A tryptophan lies on a β-strand of the bleomycin resistance protein from Stappiaceae, in a patch of aromatic side chains bordered by charged residues and an acidic loop. This patch was the site addressed by a 117-residue nanobody. All structures and binding outcomes described here were computed, and no affinity was measured.

Target sequence: MSDPNSSQLSLIAPVFPVSDVATAVAYYRDKLLFEVRFEWADNEAEPTRYAILGRDKIELHLTGGDTPHPRTAYCFVDGIDGYYELAKKAGANVTEDIGDQPWEMREFETKDPDGNALIFGEHLSRMTD

Starting nanobody: QVQLVESGGGLVQAGGSLRLSCAASGITVSGSIMAWYRQDPGKQRALVARIEPGGSTYYDDSVKGRFTISRDNAKNTVHLQMNSLKPEDTAVYYCNAGSLELYKQYWGQGTQVTVSS

The predicted pose of the binder on its target:
């Protein structure tokens, strides 16, 4: 009588390791125009240890510590040209310039100060002139 | 209504052990940064230990090797096992939850730990 398929996954949020959370927060807030949603520090006078950034429907978590292995996440975008221009004007670290790829995506790539990558993409079939 | 209720404090002689518990409601311990803080008279609260959702732990140097933070997700409870207690461990201990879902920190009411020599 219960429906075994009633569960639903709703969101996955990448967690990026960063050497300095405050510096990374400023990068995502100021250069990629993310909103700061949560910050945590071990003690009141100490630097931020953990943060949550968001934009539209996505979240990105930042955790402080050693960063030997930068992470990569892919973000689907509606209106990628407009977002690229906003990010470029704000000074985002664009490591792969915007362009069309053989797999039918228009993409660009950024890296944060610790080398974590966000790849932004929009399928060419969804773009209108 | 998030609520954190500490228990397990009390009076113990030096060298003894105590186990503090923090029962949470209105949030999940598994979706939170859970922490124990201590407050000495006239001082600000200071971090003793924390456990993150992925299981990573941190301890203040003064308690490393003597205290262990753990959580029981099924009971929605966090514990602090305090071994080899010293008079310097005397303080009010507070449970803290940083909810990654609600974007907010919450505090318990505190439990007194007193270590006599």
């Amino acid at each position: 009588m219960s429906d075994p398929n009633s569960s639903q996954l709703s969101l996955i949020a990448p967690v990026f390791p960063v050497s300095d959370v405050a510096t990374a927060v400023a990068y995502y807030r100021d250069k990629l125009l993310f909103e700061v949603r949560f910050e945590w520090a071990d003690n009141e006078a100490e630097p931020t240890r953990y943060a949550i950034l968001g934009r539209d429907k996505i979240e990105l978590h930042l955790t402080g510590g050693d960063t030997p292995h930068p992470r990569t996440a892919y973000c689907f975008v509606d209106g990628i040209d407009g977002y690229y221009e906003l990010a470029k004007k704000a000074g985002a670290n664009v490591t792969e310039d915007i362009g069309d790829q053989p797999w039918e995506m228009r993409e660009f790539e950024t890296k944060d100060p610790d080398g974590n990558a966000l790849i932004f993409g929009e399928h060419l079939s969804r773009m209108t002139d | 209504q998030v609520q954190l209720v500490e228990s397990g404090g009390g009076l113990v002689q030096a060298g003894g052990s105590l186990r503090l518990s923090c029962a949470a409601s209105g949030i999940t311990v598994s979706g939170s940064i859970m922490a124990w803080y201590r407050q000495d008279p006239g001082k600000q609260r200071a971090l003793v230990a924390r456990i993150e959702p992925g299981g990573s732990t941190y301890y203040d140097d003064s308690v490393k090797g003597r205290f262990t933070i753990s959580r029981d997700n099924a009971k929605n409870t966090v514990h602090l096992q305090m071994n080899s207690l010293k008079p310097e461990d005397t303080a009010v201990y507070y449970c803290n939850a940083g909810s990654l879902e609600l974007y907010k920190q919450y505090w318990g009411q505190g439990t007194q730990v007193t270590v006599s020599s």

Residues are numbered sequentially along each chain, not by an antibody scheme. In each trial a script applied swaps to the nanobody that was the current lead, beginning with the starting design.

## Trial 1: positions 50 and 103

The nanobody received aspartate in place of Arg50 and leucine in place of Tyr103. Arg50, in CDR2, had formed a salt bridge with target Asp42 while lying against the like-charged target Arg49. Tyr103, in CDR3, had contacted the target's Arg37, Phe38 and Ile52 and hydrogen-bonded to its Glu59.

Once these swaps were introduced, the nanobody became a far weaker predicted binder, and no reliable complex emerged. Aspartate would probably repel target Asp42, and leucine cannot hydrogen-bond to target Glu59; either could have been responsible.

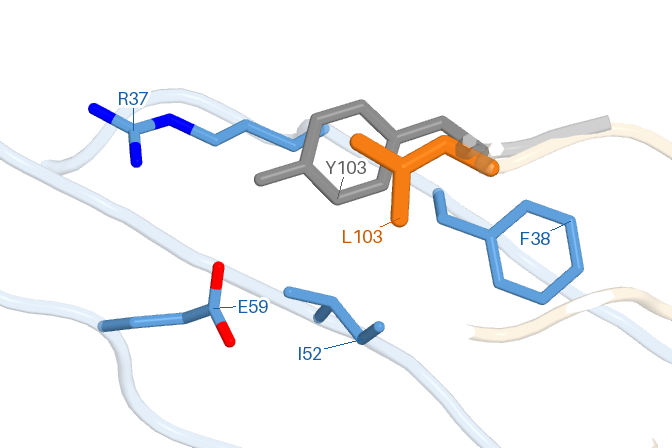
Leucine in place of Tyr103 beside target Arg37, Phe38, Ile52 and Glu59, with the old side chain gray, the new one orange and the target's residues blue. In every panel, a dashed line is a polar contact in that particular model; the text counts only contacts that most of the models share.

## Trial 2: positions 52 and 97

This trial put tryptophan in place of Glu52, a CDR2 residue salt-bridged to target Arg49, and methionine in place of Ala97, a CDR3 residue with no persistent target contact.

The takeaway was that predicted binding deteriorated, and the starting design remained the current lead. Trp52 rested on target Tyr50 instead of pairing with target Arg49, while Met97 stayed out of contact. The bulk of either newcomer may have been hard to accommodate, but the contacts did not settle the cause.

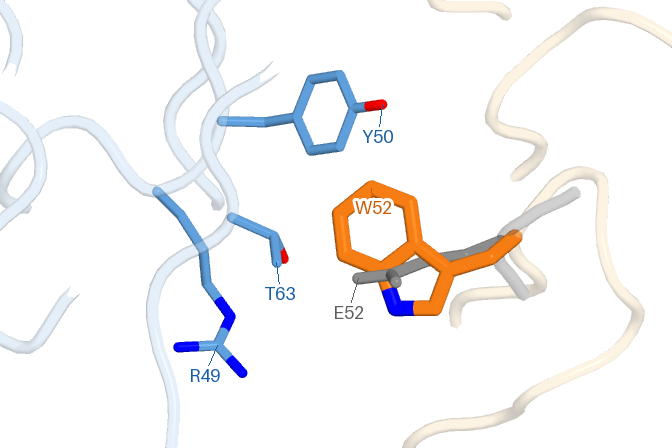
Tryptophan in place of Glu52, shown with target Arg49, Tyr50 and Thr63.

## Trial 3: positions 33 and 50

Leucine was tried in place of Ile33, which lay in CDR1 against target Trp40 and Tyr50, together with glutamine in place of Arg50, the partner of target Asp42.

The pair could be thought of as neutral for predicted binding, and was not kept. Leu33 preserved both aromatic contacts, and Gln50 lay against target Trp40 and Arg49. The nanobody's framework Tyr37 and Leu47 lost their hydrogen bonds to the target's acidic loop, but its Arg45 took over the salt bridge to target Asp42. Such compensation may explain the even result.

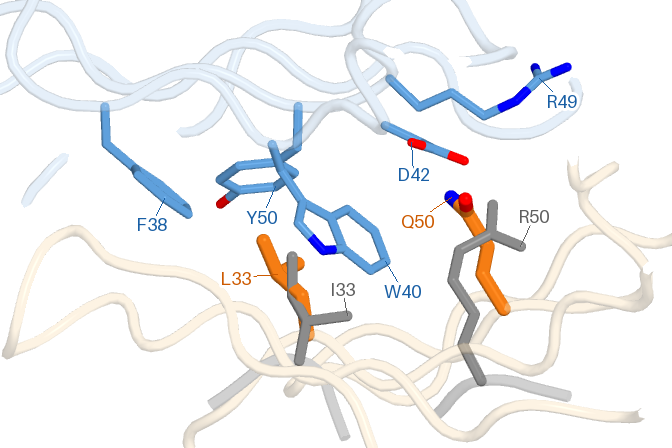
Glutamine in place of Arg50 and leucine in place of Ile33, near target Trp40, Asp42, Arg49 and Tyr50.

## Trial 4: positions 33 and 100

Proline in place of Ile33 was combined with phenylalanine in place of Leu100. Ile33 had touched target Trp40 and Tyr50, and Leu100, in CDR3, had sat among target Phe38, Tyr50 and Ile52.

When binding was modelled, the result was a large loss relative to the current lead, which stood. The variant could not be placed on the target with confidence. Proline restricts the backbone and removes its amide hydrogen, so it may have distorted the end of CDR1, although this trial alone could not separate the swaps.

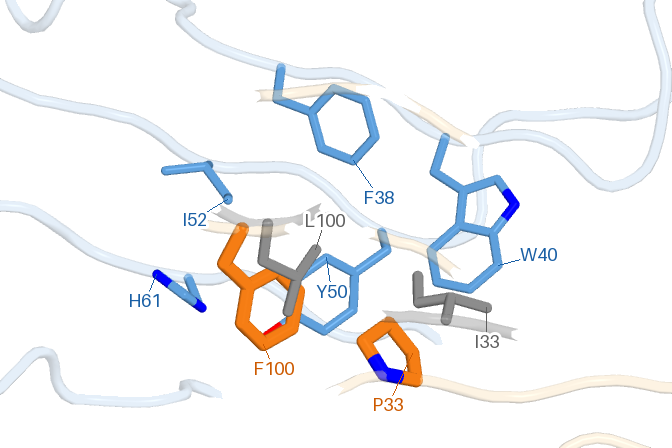
Phenylalanine in place of Leu100 and proline in place of Ile33, with target Phe38, Trp40, Tyr50, Ile52 and His61.

## Trial 5: positions 54 and 100

Phenylalanine was installed in place of both Gly54, a CDR2 residue without a stable target contact, and Leu100, the neighbour of target Phe38, Tyr50 and Ile52.

With both rings introduced, the nanobody became a tighter predicted binder and the new lead. Phe54 reached target Val15, and Phe100 kept the leucine's contacts while extending to target His61. Each ring plausibly buried more nonpolar surface, though their shares were unknown. The result also made proline the likelier cause of the preceding loss.

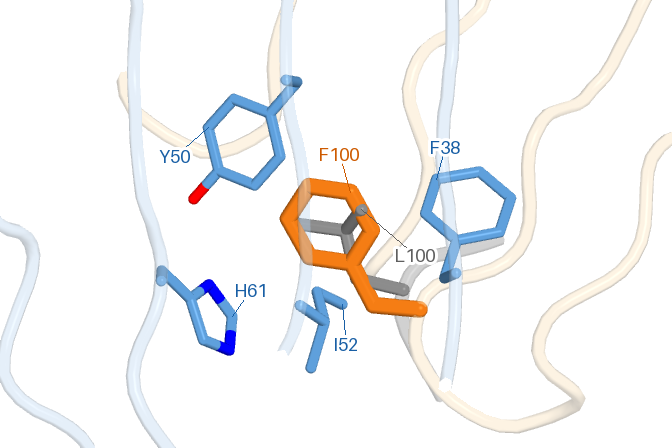
Phenylalanine in place of Leu100 among target Phe38, Tyr50, Ile52 and His61.

## Trial 6: positions 50 and 52

The swaps were asparagine in place of Arg50 and aspartate in place of Glu52. Arg50 had touched target Trp40 and Arg49 and paired with target Asp42; Glu52 had paired with target Arg49.

Here the computed outcome was poorer binding, and both swaps were dropped. Asn50 still touched target Trp40 and hydrogen-bonded to the target's Asp42 and Arg49, while Asp52 made no lasting contact. The nanobody's Phe54 gained target Tyr50. Two salt bridges had gone, and the short, neutral asparagine may have been an inadequate substitute.

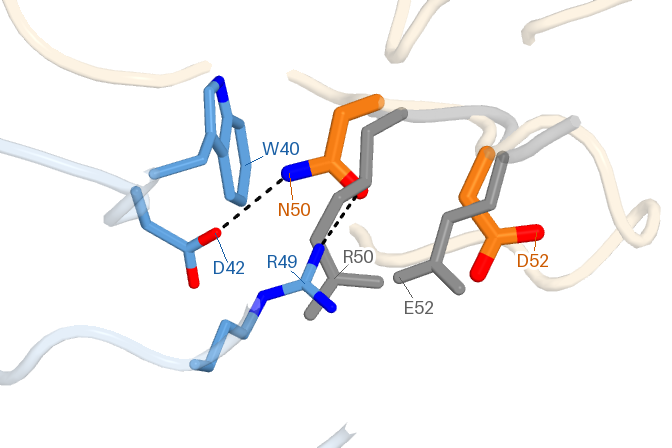
Asparagine in place of Arg50 and aspartate in place of Glu52, near target Trp40, Asp42 and Arg49.

## Trial 7: positions 28 and 105

This variant carried serine in place of Thr28, a CDR1 residue that did not engage the target, and arginine in place of Gln105, a CDR3 residue resting on target Trp40.

These swaps amounted to an upgrade in predicted binding, and both were carried forward. Arg105 lay against target Phe38 and Trp40 and hydrogen-bonded to the backbone of target Ala41. The nanobody's Ala35 also met target Trp40. Because Ser28 made no contact, arginine was the likelier contributor: its long side chain can cover aromatic rings while its tip donates a hydrogen bond.

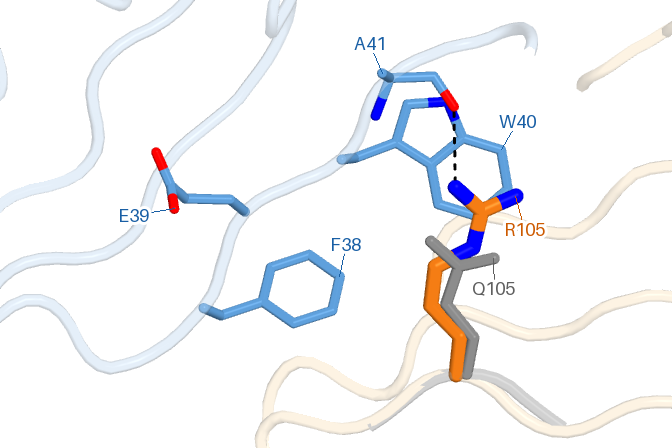
Arginine in place of Gln105 alongside target Phe38, Glu39, Trp40 and Ala41.

## Trial 8: positions 100 and 103

Tyrosine went in place of Phe100, which touched target Phe38, Tyr50, Ile52 and His61. Histidine went in place of Tyr103, which touched target Arg37, Phe38 and Ile52 and hydrogen-bonded to target Glu59.

Modelled binding came out on a par with the current lead, which was retained. Tyr100 reproduced the phenylalanine's contacts, and His103 kept the hydrogen bond and most of the packing. A ring at position 100 and a ring bearing a hydrogen-bond donor at 103 apparently sufficed.

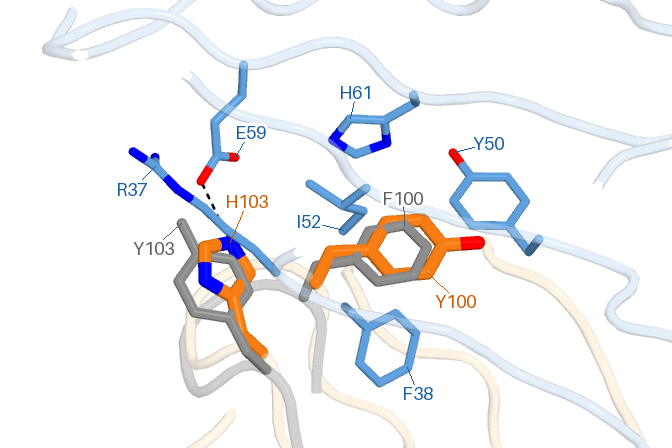
Histidine in place of Tyr103 and tyrosine in place of Phe100, with target Arg37, Phe38, Tyr50, Ile52, Glu59 and His61.

## Trial 9: positions 100 and 104

The trial paired isoleucine in place of Phe100 with tryptophan in place of Lys104. Phe100 had spanned target Phe38, Tyr50, Ile52 and His61, whereas Lys104 had only grazed target Phe38.

Once these swaps were made, the nanobody was predicted to bind much more weakly, and the lead was unchanged. Ile100 retained only target Ile52 and His61, and Trp104 remained peripheral. The nanobody's Leu47 lost its backbone hydrogen bond to target Asn43, and its Arg105 left target Phe38. The compact, β-branched isoleucine probably filled the pocket poorly, though tryptophan may also have disturbed CDR3.

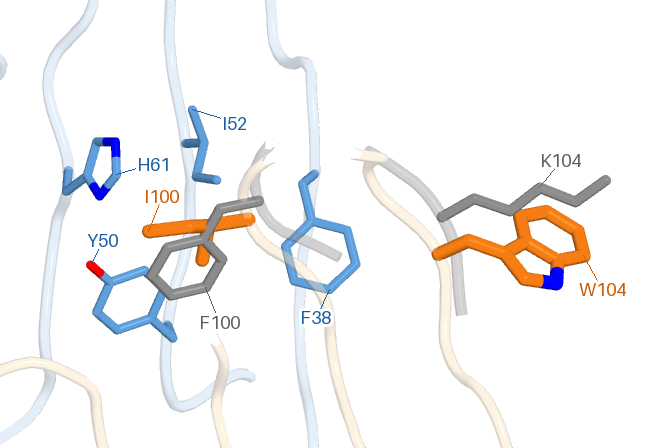
Isoleucine in place of Phe100 and tryptophan in place of Lys104, near target Phe38, Tyr50, Ile52 and His61.

## Trial 10: positions 29 and 52

Isoleucine was used in place of Val29, in CDR1, and aspartate in place of Glu52. Neither old residue held a consistent target contact in the current lead, where the earlier salt bridge from Glu52 was absent.

The takeaway was that predicted binding improved, and this variant became the current lead. Neither new residue engaged the target, so the contacts explained little. The nanobody's Phe54 did gain target Tyr50, as in trial 6, suggesting that the shorter Asp52 let the ring settle there. That comparison also pointed to Asn50 as the earlier liability.

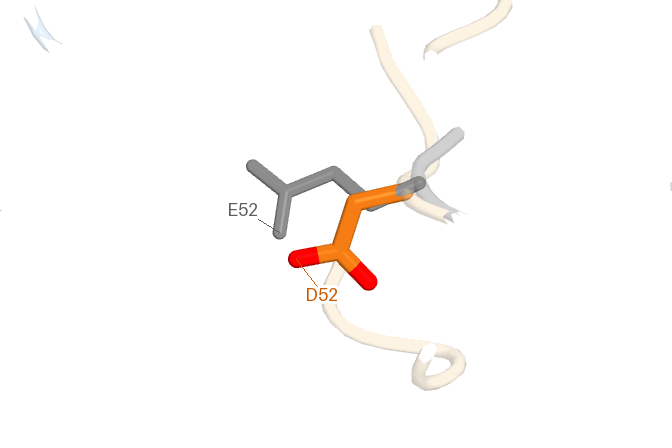
Aspartate in place of Glu52, with no target residue near enough to be drawn.

## Trial 11: positions 33 and 105

The nanobody took serine in place of Ile33, which contacted target Trp40 and Tyr50, and phenylalanine in place of Arg105, which contacted target Phe38, Trp40 and the Ala41 backbone.

The combination was a severe downgrade to predicted binding and was discarded. No dependable binding geometry was found. Serine offers little nonpolar surface and the phenylalanine side chain cannot donate a hydrogen bond, so two contacts around target Trp40 may have weakened together.

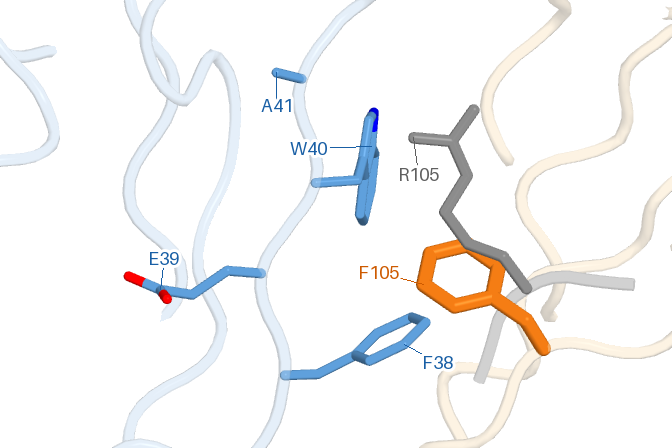
Phenylalanine in place of Arg105 beside target Phe38, Glu39, Trp40 and Ala41.

## Trial 12: positions 100 and 105

Two starting residues returned: leucine in place of Phe100, whose reach included target His61, and glutamine in place of Arg105, which bridged target Phe38, Trp40 and Ala41.

Computed binding fell far below that of the current lead, which was kept. Leu100 held target Phe38, Tyr50 and Ile52 but missed target His61, and Gln105 touched only target Trp40. Both smaller side chains covered less of the site, which probably accounted for the loss.

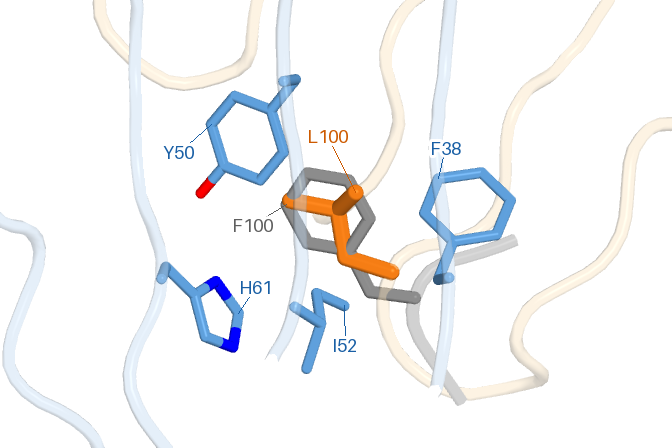
Leucine in place of Phe100 among target Phe38, Tyr50, Ile52 and His61.

## Trial 13: positions 96 and 105

Aspartate was introduced in place of Asn96, which brushed target Trp40, and glutamate in place of Arg105, which lay across target Phe38 and Trp40 and bonded to target Ala41.

With these swaps the nanobody became a much weaker predicted binder, and neither was adopted. Asp96 stayed marginal, Glu105 scarcely reached the two rings, and the backbone hydrogen bond vanished. The nanobody's Arg50 also lost its packing against target Asp42. Added negative charge probably suited neither the aromatic surface nor the nearby acidic loop.

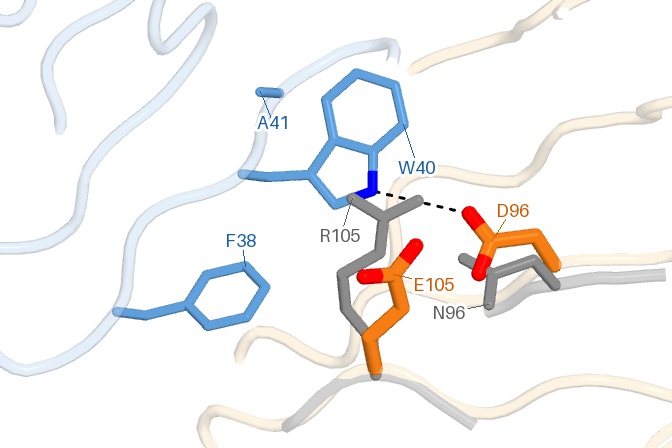
Glutamate in place of Arg105 and aspartate in place of Asn96, near target Phe38, Trp40 and Ala41.

## Trial 14: positions 54 and 105

This trial restored glycine in place of Phe54, which rested on target Val15 and Tyr50, and glutamine in place of Arg105, the partner of target Phe38, Trp40 and Ala41.

The outcome was a sharp deterioration in predicted binding, leaving the current lead intact. Gly54 made no regular contact, and Gln105 kept only target Trp40. The nanobody's Arg50 came against target Arg49, a like charge unlikely to make up for the lost packing and hydrogen bond.

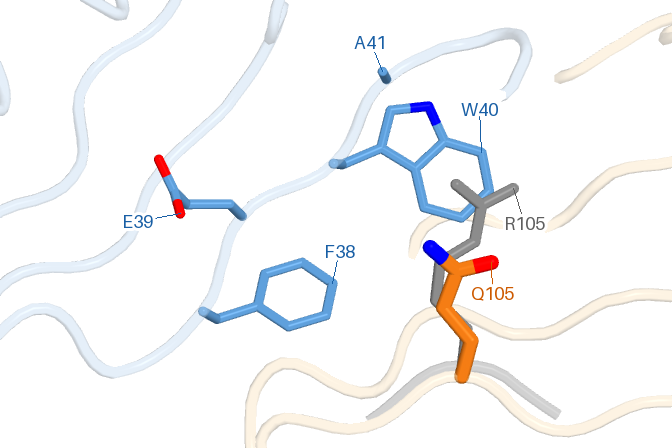
Glutamine in place of Arg105 alongside target Phe38, Glu39, Trp40 and Ala41.

## Trial 15: positions 33 and 105

Phenylalanine in place of Ile33, the neighbour of target Trp40 and Tyr50, accompanied glutamine in place of Arg105, which engaged target Phe38, Trp40 and Ala41.

This pair represented a large downgrade in modelled binding and was not carried forward. Phe33 touched the same residues as isoleucine, while Gln105 again reached only target Trp40. The recurrence of glutamine in large losses with different partners implicated the removal of arginine, and left the effect of Phe33 uncertain.

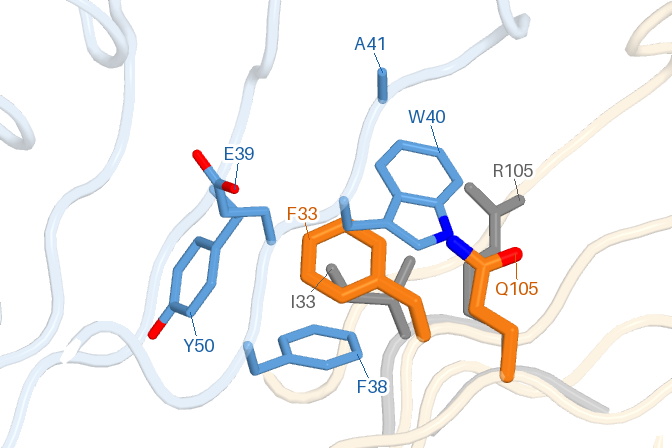
Glutamine in place of Arg105 and phenylalanine in place of Ile33, with target Phe38, Trp40, Ala41 and Tyr50.

## Trial 16: positions 98 and 105

Tryptophan was tried in place of Gly98, a CDR3 residue in faint contact with target Phe38 and Trp40. Leucine was tried in place of Arg105, which packed against those rings and bonded to target Ala41.

Predicted binding showed a heavy loss relative to the current lead, and both swaps were rejected. The modelling gave no trustworthy arrangement of the complex. Tryptophan may have crowded a space that only just admitted glycine, and leucine lacked arginine's reach and hydrogen-bond donors.

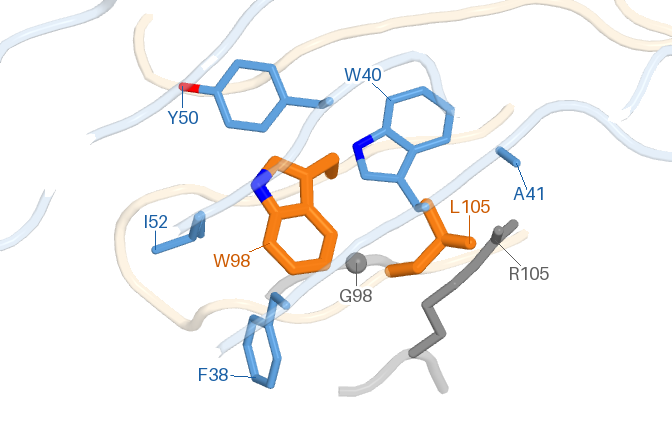
Tryptophan in place of Gly98 and leucine in place of Arg105, near target Phe38, Trp40, Ala41, Tyr50 and Ile52.

## The resulting design and the target's preferences

The best design was the lead from trial 10. It carried Ser28, Ile29, Asp52, Phe54, Phe100 and Arg105, had a confidently modelled interface, and was predicted to bind far better than the starting nanobody.

Final nanobody: QVQLVESGGGLVQAGGSLRLSCAASGISISGSIMAWYRQDPGKQRALVARIDPFGSTYYDDSVKGRFTISRDNAKNTVHLQMNSLKPEDTAVYYCNAGSFELYKRYWGQGTQVTVSS

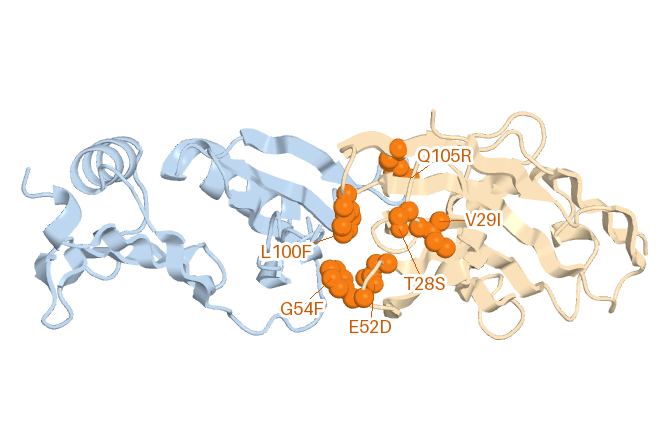
The whole final complex, with the target pale blue, the nanobody pale orange and the side chains that differ from the start as orange spheres.

The predictions favored broad coverage of the target's Phe38, Trp40 and Tyr50. On the nanobody, this meant phenylalanine or tyrosine at 100, extending to target Ile52 and His61; phenylalanine at 54, over target Val15 and Tyr50; and a medium-sized aliphatic residue, isoleucine or leucine, at 33. Arginine was favored at 105, where it combined aromatic packing with a hydrogen bond to the target Ala41 backbone.

At the polar margins, the predictions favored a hydrogen-bonding ring at nanobody position 103 for target Glu59. The target's acidic loop was held by the nanobody's Arg50 and framework Tyr37, Gln44 and Leu47, although glutamine at 50 was tolerated when another arginine reached target Asp42.

Because swaps always came in pairs, the warnings were inferences. The predictions argued against replacing the nanobody's Arg105, shrinking its rings at 54 or 100, placing proline or serine at 33, crowding 52 or 98 with tryptophan, and bringing acidic side chains close to the target's Trp40 and Asp42.